# Fitting an antibody Fv to an acyl carrier protein

A single histidine sits among the acidic side chains of a helix in the acyl carrier protein of Stenotrophomonas. Together with the adjoining loop and nearby helices, this stretch forms the target site for an antibody Fv. Every contact and outcome below is drawn from computed structures, with nothing measured experimentally.

Target sequence: MKGNLRERDALSPTGFYDQYYADSGLDQEIVGELLEHVADELRLPSGKLRPGDRFSKELSPGEAHSWDSGYGVLIFELQSLARKRGIAVDRRVDSLDDYIRIMAGIY

Starting Fv: VH: QVQLVQSGAEVKKPGASVKVSCKASGYTSIFNFFHWVRQAPGQGLEWMGYIFADIDLTKYNEKFKGKATMTSDTSASTAYMELSSLRSDDTAVYYCARDGGYYNRSLGYWGQGTTVTVSS VL: DIVMTQSPSTLSASVGDRVTITCKASQSVKMRLAWYQQKPGKAPKLLISDTTNLQSGVPSRFSGSGSGTEFTLTISSLQPDDFATYFCQQTFDYPWTFGQGTKLEIK

A model of the two together, with the target as the first chain:
């Protein structure tokens, strides 16, 4: 799982957006900020992340990591923001793409 | 232009409290993290913690738990830090800071600092 | 806590010199290392984020390098405006921690 990220070519934030979100209708700057926020919280290189990566698989931290960071923090933020804005989250947040699309809808 | 404007200098006696404010303007990131950093006279910088103002989520450096309380007023784009039970060794400049680089975790924007002096 | 140790504590140099300041972390912080400049009575100014990313408006004579536990800030040709105190900071794990500072003085 971690080895798969190492093998990938790194994308610039522009390259990530252009390749995966150009036809999405989502704001490029928002997608970029969301990508960087996920990468920062998971302590992963943002250029190696892909929309289909799953928090339980490709994005899963190793055992020697901070227990109060990562996926739990990202989901808590998303749920709290949605609640505060009165937005229903009616699907699971399983992949990076799920996170980006739901969060972009909140903002 | 991003600006962080802090409240003015404070002179306090031991045992008192002080509340420092930090008002942000011109900030365009979707995340509203406000960080607080302490610098005692002639000393280096110490990260005190942050508040994620969007949901009032705080993270404290353990050293400052019980001393500092961070709050925010998102409608005013303002963060606050209250220091309680002041002692002379709480004398320092207190900065607020926010991310501002291409990556959101480096502290690219800083307030001018608020000097808190605790003396008999 | 991750301890950040800078060297030297004080550096005397002349305009035009190439100077190097080092920062050591007590454990790996990967690339999550920032450099700040501070002049007396002023707030710190971010120079470099994520080890190598020069901030907008910072002169190109500043550069950063390193990874893991050892990092350097280099000023290729010292200018009068560069006499200040420099701090490194890790943003890898909480609490975020700064080095003790390096004072760069005019010779």
């Amino acid at each position: 799982m971690k080895g798969n990220l190492r093998e990938r070519d790194a994308l610039s934030p522009t390259g990530f957006y252009d390749q995966y979100y150009a036809d999405s209708g989502l704001d490029q700057e928002i997608v970029g900020e969301l990508l960087e926020h996920v990468a920062d919280e998971l302590r992963l290189p943002s250029g190696k992340l892909r929309p289909g990566d799953r928090f339980s698989k490709e994005l899963s931290p190793g055992e020697a990591h901070s227990w109060d960071s990562g996926y739990g923090v990202l989901i808590f933020e998303l749920q709290s923001l949605a609640r505060k804005r009165g937005i229903a989250v009616d699907r699971r947040v399983d992949s990076l793409d799920d996170y980006i699309r739901i969060m972009a809808g909140i903002y | 232009q991003v600006q962080l404007v802090q409240s003015g200098a404070e002179v306090k006696k031991p045992g008192a409290s002080v509340k420092v404010s930090c008002k942000a303007s011109g900030y365009t990131s979707i995340f509203n993290f406000f960080h607080w950093v302490r610098q005692a006279p002639g000393q280096g910088l110490e990260w005190m913690g942050y508040i994620f103002a969007d949901i009032d989520l705080t993270k404290y450096n353990e050293k400052f738990k019980g001393k500092a309380t961070m709050t925010s007023d998102t409608s005013a784009s303002t963060a606050y830090m209250e220091l309680s039970s002041l002692r002379s060794d709480d004398t320092a400049v207190y900065y607020c800071a926010r991310d501002g680089g291409y990556y959101n975790r480096s502290l690219g924007y800083w307030g001018q600092g608020t000097t808190v002096t605790v003396s008999s | 806590d991750i301890v950040m140790t800078q060297s030297p504590s004080t550096l005397s140099a002349s305009v035009g010199d190439r100077v190097t300041i080092t920062c050591k972390a007590s454990q790996s912080v990967k690339m999550r290392l920032a450099w700040y400049q501070q002049k007396p009575g002023k707030a710190p100014k971010l120079l470099i984020s994520d080890t190598t990313n020069l901030q907008s408006g910072v002169p190109s004579r500043f550069s950063g390098s390193g990874s893991g536990t050892e990092f350097t800030l280099t000023i290729s040709s010292l200018q009068p405006d560069d006499f200040a105190t420099y701090f490194c900071q890790q943003t890898f794990d909480y609490p975020w921690t700064f080095g003790q500072g390096t004072k760069l003085e005019i010779k």

Binder residues are marked VH or VL and numbered sequentially along each chain. Each design makes one swap in the baseline, the best design so far.

## Design 1: VH Ile30His

With VH Ile30His in CDR-H1, the modelled interface deteriorates. The isoleucine nestles against target Ile30, Glu33, Leu34 and Tyr107, and its backbone hydrogen-bonds to that glutamate. The histidine cannot be placed reliably, but a polar ring probably suits this largely nonpolar patch less well. Isoleucine stays.

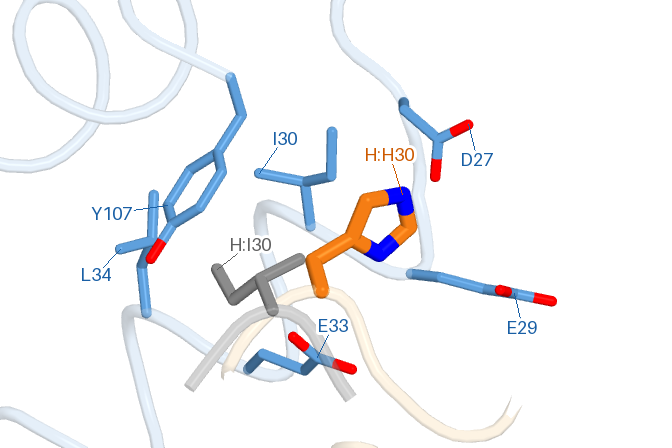
VH Ile30His, with the old side chain in gray, the new in orange, and target residues including Ile30, Glu33, Leu34 and Tyr107 in blue. The close-ups each come from a single predicted structure, whose polar contacts are dashed; only those that persist from model to model count as bonds in the text.

## Design 2: VH Ile55Gln

The CDR-H2 swap VH Ile55Gln makes the modelled interface deteriorate sharply. Isoleucine lies along a target helix, touching Phe76, Glu77, Ser80 and Leu81, whereas the position of glutamine is uncertain. An amide is plausibly a poor substitute for a compact hydrocarbon on this surface. The baseline is unchanged.

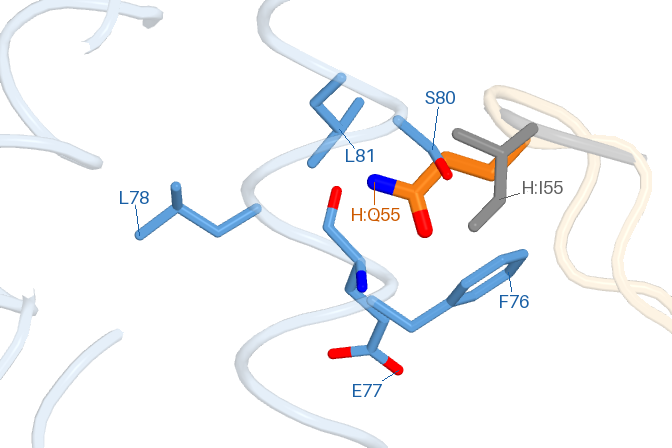
VH Ile55Gln, overlaid on the baseline pose, beside target Phe76, Glu77, Ser80 and Leu81.

## Design 3: VH Arg105Asn

After VH Arg105Asn in CDR-H3, the modelled interface deteriorates greatly. Arginine rests against target His37 and Asp40, and no dependable arrangement emerges for asparagine. The shorter, neutral side chain may lack both the reach and the charge to engage this acidic helix. Arginine is retained.

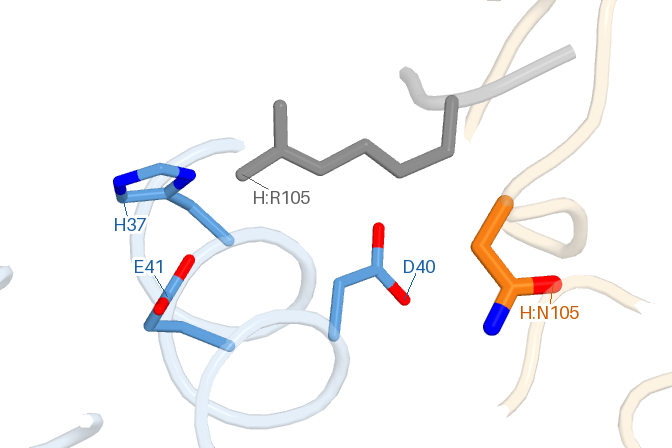
VH Arg105Asn with target His37, Asp40 and Glu41.

## Design 4: VL Thr91Arg

With VL Thr91Arg in CDR-L3, the modelled interface improves greatly. Threonine has no consistent contact with the target, while arginine forms a salt bridge with target Asp40, already a partner of VL Arg32. Its length and flat guanidinium group probably let it meet the carboxylate at a favorable angle. This design becomes the baseline.

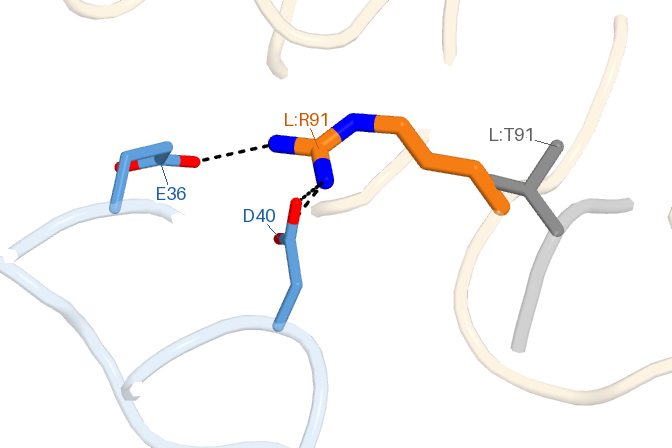
VL Thr91Arg near target Glu36 and Asp40.

## Design 5: VL Arg32His

VL Arg32His, in CDR-L1, causes the modelled interface to deteriorate. Arginine lies against target Asp40, forms a salt bridge with it, and hydrogen-bonds to the backbone of target Ala39 and Leu44. Histidine keeps no lasting contact, presumably because it cannot span the same distance. The swap is dropped.

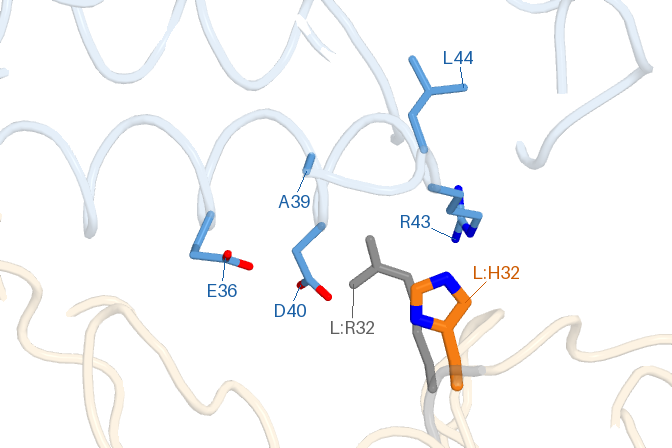
VL Arg32His beside target Ala39, Asp40, Arg43 and Leu44.

## Design 6: VL Phe92Trp

The CDR-L3 swap VL Phe92Trp leaves the modelled interface about the same. Either ring leans on target Arg43. Tryptophan adds a backbone hydrogen bond to that residue, and VL Arg32 gains one to the backbone of target Asp40, without evident benefit. The smaller ring appears sufficient, and the baseline keeps it.

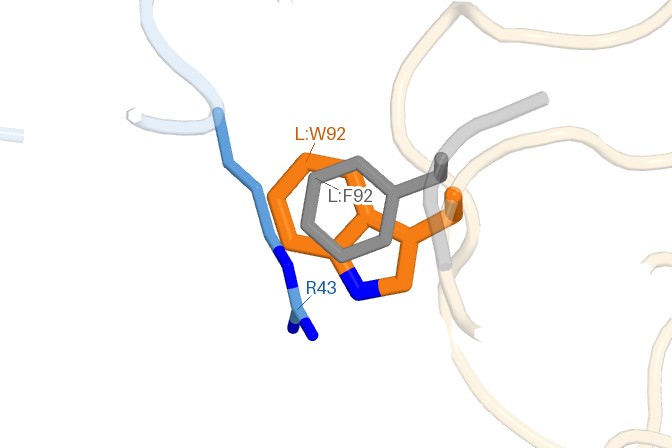
VL Phe92Trp next to target Arg43.

## Design 7: VL Lys30Asp

When CDR-L1 takes the swap VL Lys30Asp, the modelled interface improves. Lysine makes no persistent target contact, and aspartate only grazes target Pro45. Farther away, VH Phe52 now meets target Leu81, and VH Tyr102 gains a backbone hydrogen bond to target Glu33.

The local contacts do not explain the gain, although reversing the charge might ease repulsion near VL Arg32 and VL Arg91. The aspartate joins the baseline.

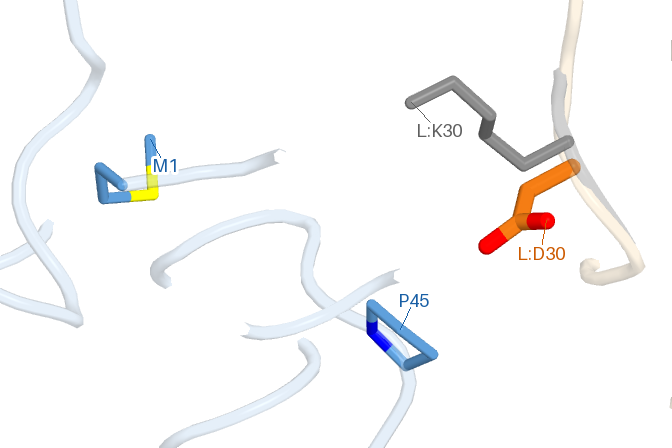
VL Lys30Asp with target Met1 and Pro45.

## Design 8: VL Arg32Phe

With VL Arg32Phe in CDR-L1, the modelled interface deteriorates. Phenylalanine settles against target Arg43 but gives up the salt bridge to target Asp40 and the hydrogen bonds to the backbone of target Ala39 and Leu44. VH Phe52, Leu57 and Tyr102 also lose their respective contacts with target Leu81, Phe76 and Glu33. Ring packing apparently cannot replace the polar network, so arginine remains.

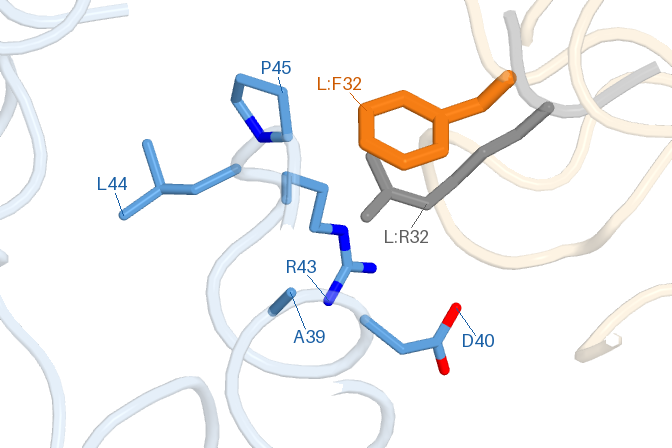
VL Arg32Phe among target Ala39, Asp40, Arg43 and Leu44.

## Design 9: VL Met31Tyr

VL Met31Tyr, also in CDR-L1, improves the modelled interface. Methionine has no regular target partner, whereas tyrosine lies against target Pro45 and hydrogen-bonds to the backbone of target Ser46. Aromatic rings pair well with proline, and the hydrogen bond may help secure this loop.

Elsewhere, VH Phe31 gains contact with target Tyr107 and VH Arg105 with target His37, while VH Ile55 loses touch with target Phe76. The tyrosine is carried forward with VL Asp30 and VL Arg91.

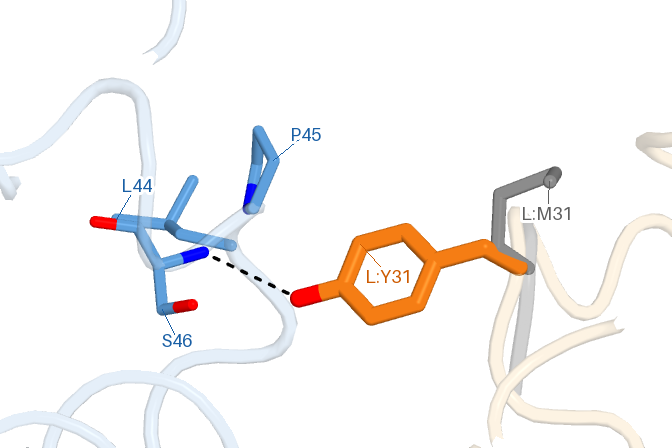
VL Met31Tyr alongside target Leu44, Pro45 and Ser46.

## Design 10: VH Asp54Glu

After VH Asp54Glu in CDR-H2, the modelled interface is essentially unchanged. Aspartate only skims target Leu81, Lys84, Arg85 and Tyr107. The longer glutamate presses against target Leu81 and forms a salt bridge with target Arg85, while VL Tyr94 gains a hydrogen bond to target Glu41.

However, VH Asp56 loses its salt bridge to target Lys84, and VH Phe31 parts from target Tyr107. Gains and losses seem to cancel, and the baseline stands.

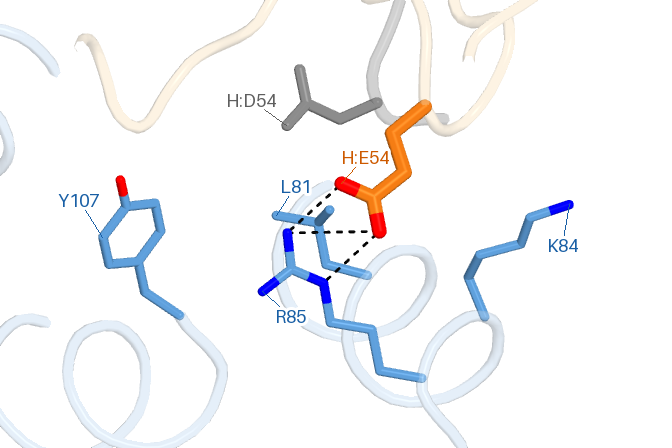
VH Asp54Glu with target Leu81, Lys84, Arg85 and Tyr107.

## Design 11: VH Ser29Gly

VH Ser29Gly, in CDR-H1, makes little difference to the modelled interface. Serine hydrogen-bonds to target Glu33, which glycine merely brushes. That bond may be worth little, perhaps because water can satisfy the carboxylate instead. Serine is kept.

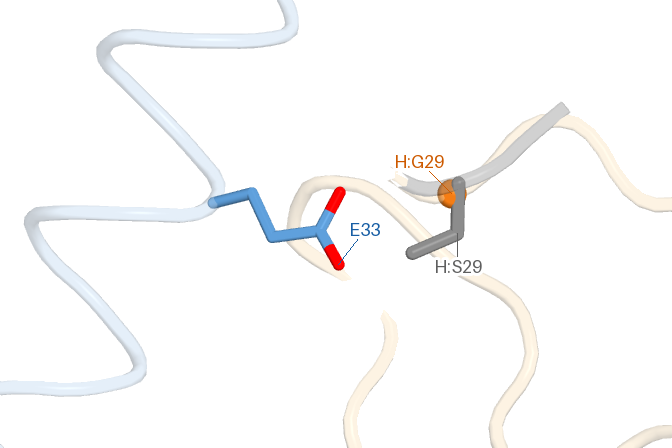
VH Ser29Gly near target Glu33.

## Design 12: VH Ser29Asn

With VH Ser29Asn at the same position, the modelled interface holds level. The serine's hydrogen bond to target Glu33 gives way to a glancing contact, though VH Phe31 gains a backbone hydrogen bond to that glutamate. VH Tyr102 picks up packing with target Pro13 and a hydrogen bond to target Gln28. Meanwhile, VH Tyr103 leaves target Pro13 and Gly32, and VH Phe52 leaves target Leu81. The position appears tolerant of small residues, and serine again stays.

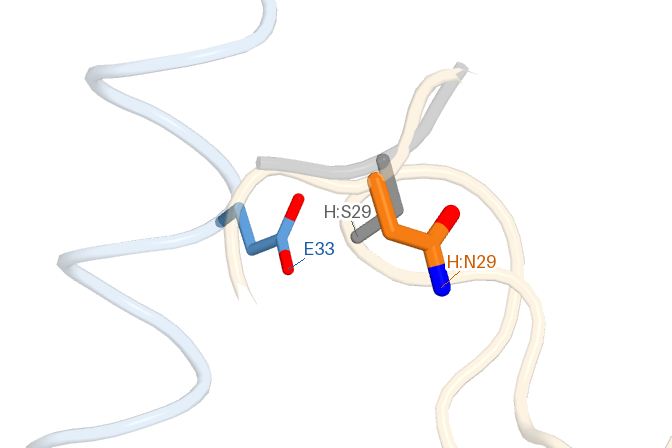
VH Ser29Asn beside target Glu33.

## Design 13: VH Leu57Ile

The CDR-H2 swap VH Leu57Ile leaves the modelled interface much as it was. Both isomers touch target Phe76, although VH Phe52 loses contact with target Leu81. Where the side chain branches seems to matter little here. The baseline retains leucine.

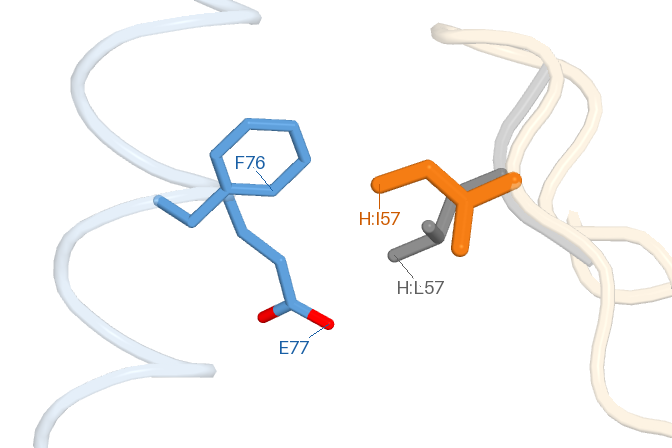
VH Leu57Ile with target Phe76 and Glu77.

## Design 14: VL Arg91Lys

When CDR-L3 takes VL Arg91Lys, the modelled interface deteriorates severely. Lysine preserves the salt bridge to target Asp40, but other contacts shift. VH Arg105 moves its packing from target His37 to Asp40, and VH Phe52 loses target Leu81. VL Tyr31 gains a hydrogen bond to the backbone of target Leu44, and VL Arg32 meets target Arg43.

These changes do not readily account for so large a loss. Arginine's broader hydrogen-bonding group may organize the site in a way that charge alone cannot. It stays in the baseline.

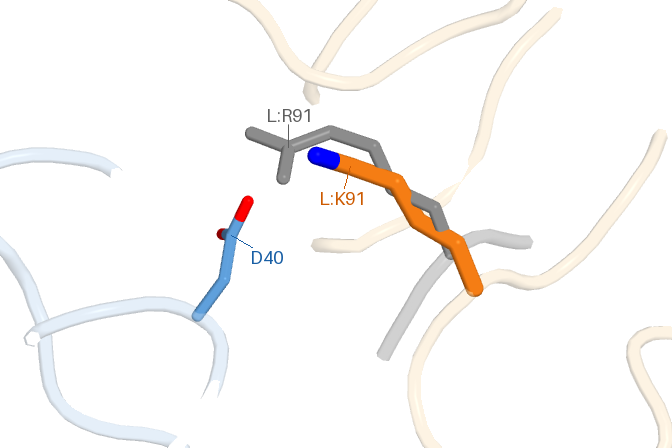
VL Arg91Lys next to target Asp40.

## Design 15: VL Arg32Lys

VL Arg32Lys, in CDR-L1, makes the modelled interface deteriorate steeply. Like arginine, lysine pairs with target Asp40 and hydrogen-bonds to the backbone of target Ala39 and Leu44. VH Ile55 regains target Phe76, while VH Asp56 loses its salt bridge to target Lys84.

With the local partners unchanged, the cause is unclear, though guanidinium may bridge them with better geometry than a single ammonium group. The swap is set aside.

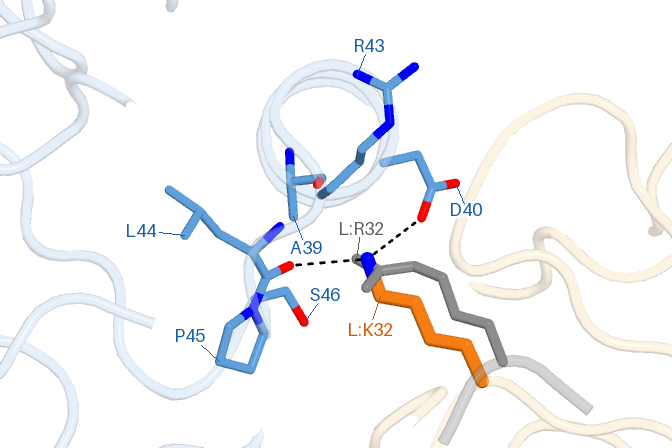
VL Arg32Lys among target Ala39, Asp40, Arg43 and Leu44.

## Design 16: VH Ile55Trp

With VH Ile55Trp in CDR-H2, the modelled interface deteriorates greatly. Tryptophan keeps contact with target Glu77 and Leu81 but loses Ser80. VH Phe31 also separates from target Tyr107, and VH Phe52 from target Leu81. The bulky ring probably disturbs neighboring packing, and together with the glutamine result this suggests that both size and polarity matter. Isoleucine remains.

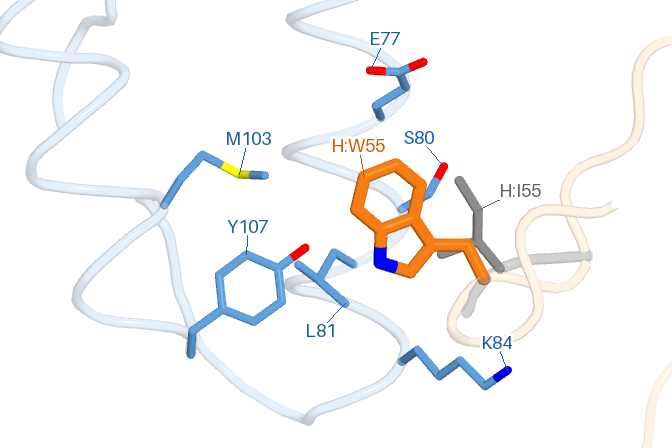
VH Ile55Trp with target Glu77, Ser80, Leu81 and Tyr107.

## The resulting Fv and what the target favors

Design 9 is the best overall. It combines VL Lys30Asp, Met31Tyr and Thr91Arg, and its modelled interface is confidently predicted and greatly improved over the start.

Final Fv: VH: QVQLVQSGAEVKKPGASVKVSCKASGYTSIFNFFHWVRQAPGQGLEWMGYIFADIDLTKYNEKFKGKATMTSDTSASTAYMELSSLRSDDTAVYYCARDGGYYNRSLGYWGQGTTVTVSS VL: DIVMTQSPSTLSASVGDRVTITCKASQSVDYRLAWYQQKPGKAPKLLISDTTNLQSGVPSRFSGSGSGTEFTLTISSLQPDDFATYFCQQRFDYPWTFGQGTKLEIK

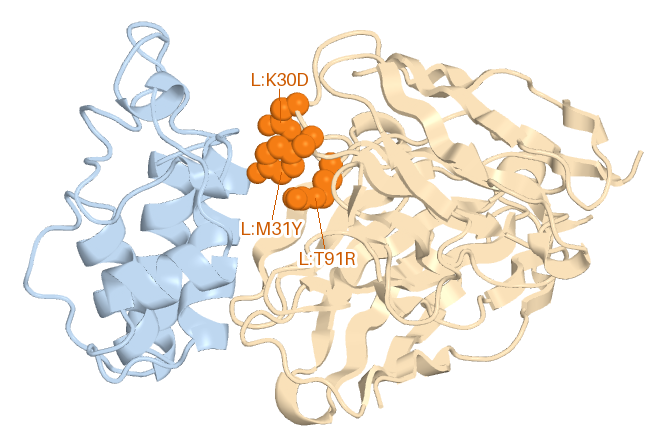
The whole final complex, with the target in pale blue, the binder in pale orange, and side chains that differ from the start as orange spheres.

The predictions favor arginines around target Asp40, supplied by VL positions 32 and 91 and VH position 105. Beside them, they favor VL Tyr31 against the target's Pro45 and Ser46, and aspartate over lysine at VL position 30. Target Arg43 accepts phenylalanine or tryptophan at VL position 92 and pairs with VL Asp93, which is not varied here.

On the nonpolar parts of the helices, the predictions favor compact hydrophobic side chains: VH Ile30 near target Leu34 and VH Ile55 near target Leu81. VH Phe31 and Phe33 cover target His37, though no swap tests them. VH positions 29, 54 and 57 tolerate the modest changes tried.

For predicted binding, the swaps to avoid are histidine at VH position 30, a polar or bulky residue at VH position 55, and removal of any of the three arginines. At the two VL arginines, even lysine falls far short.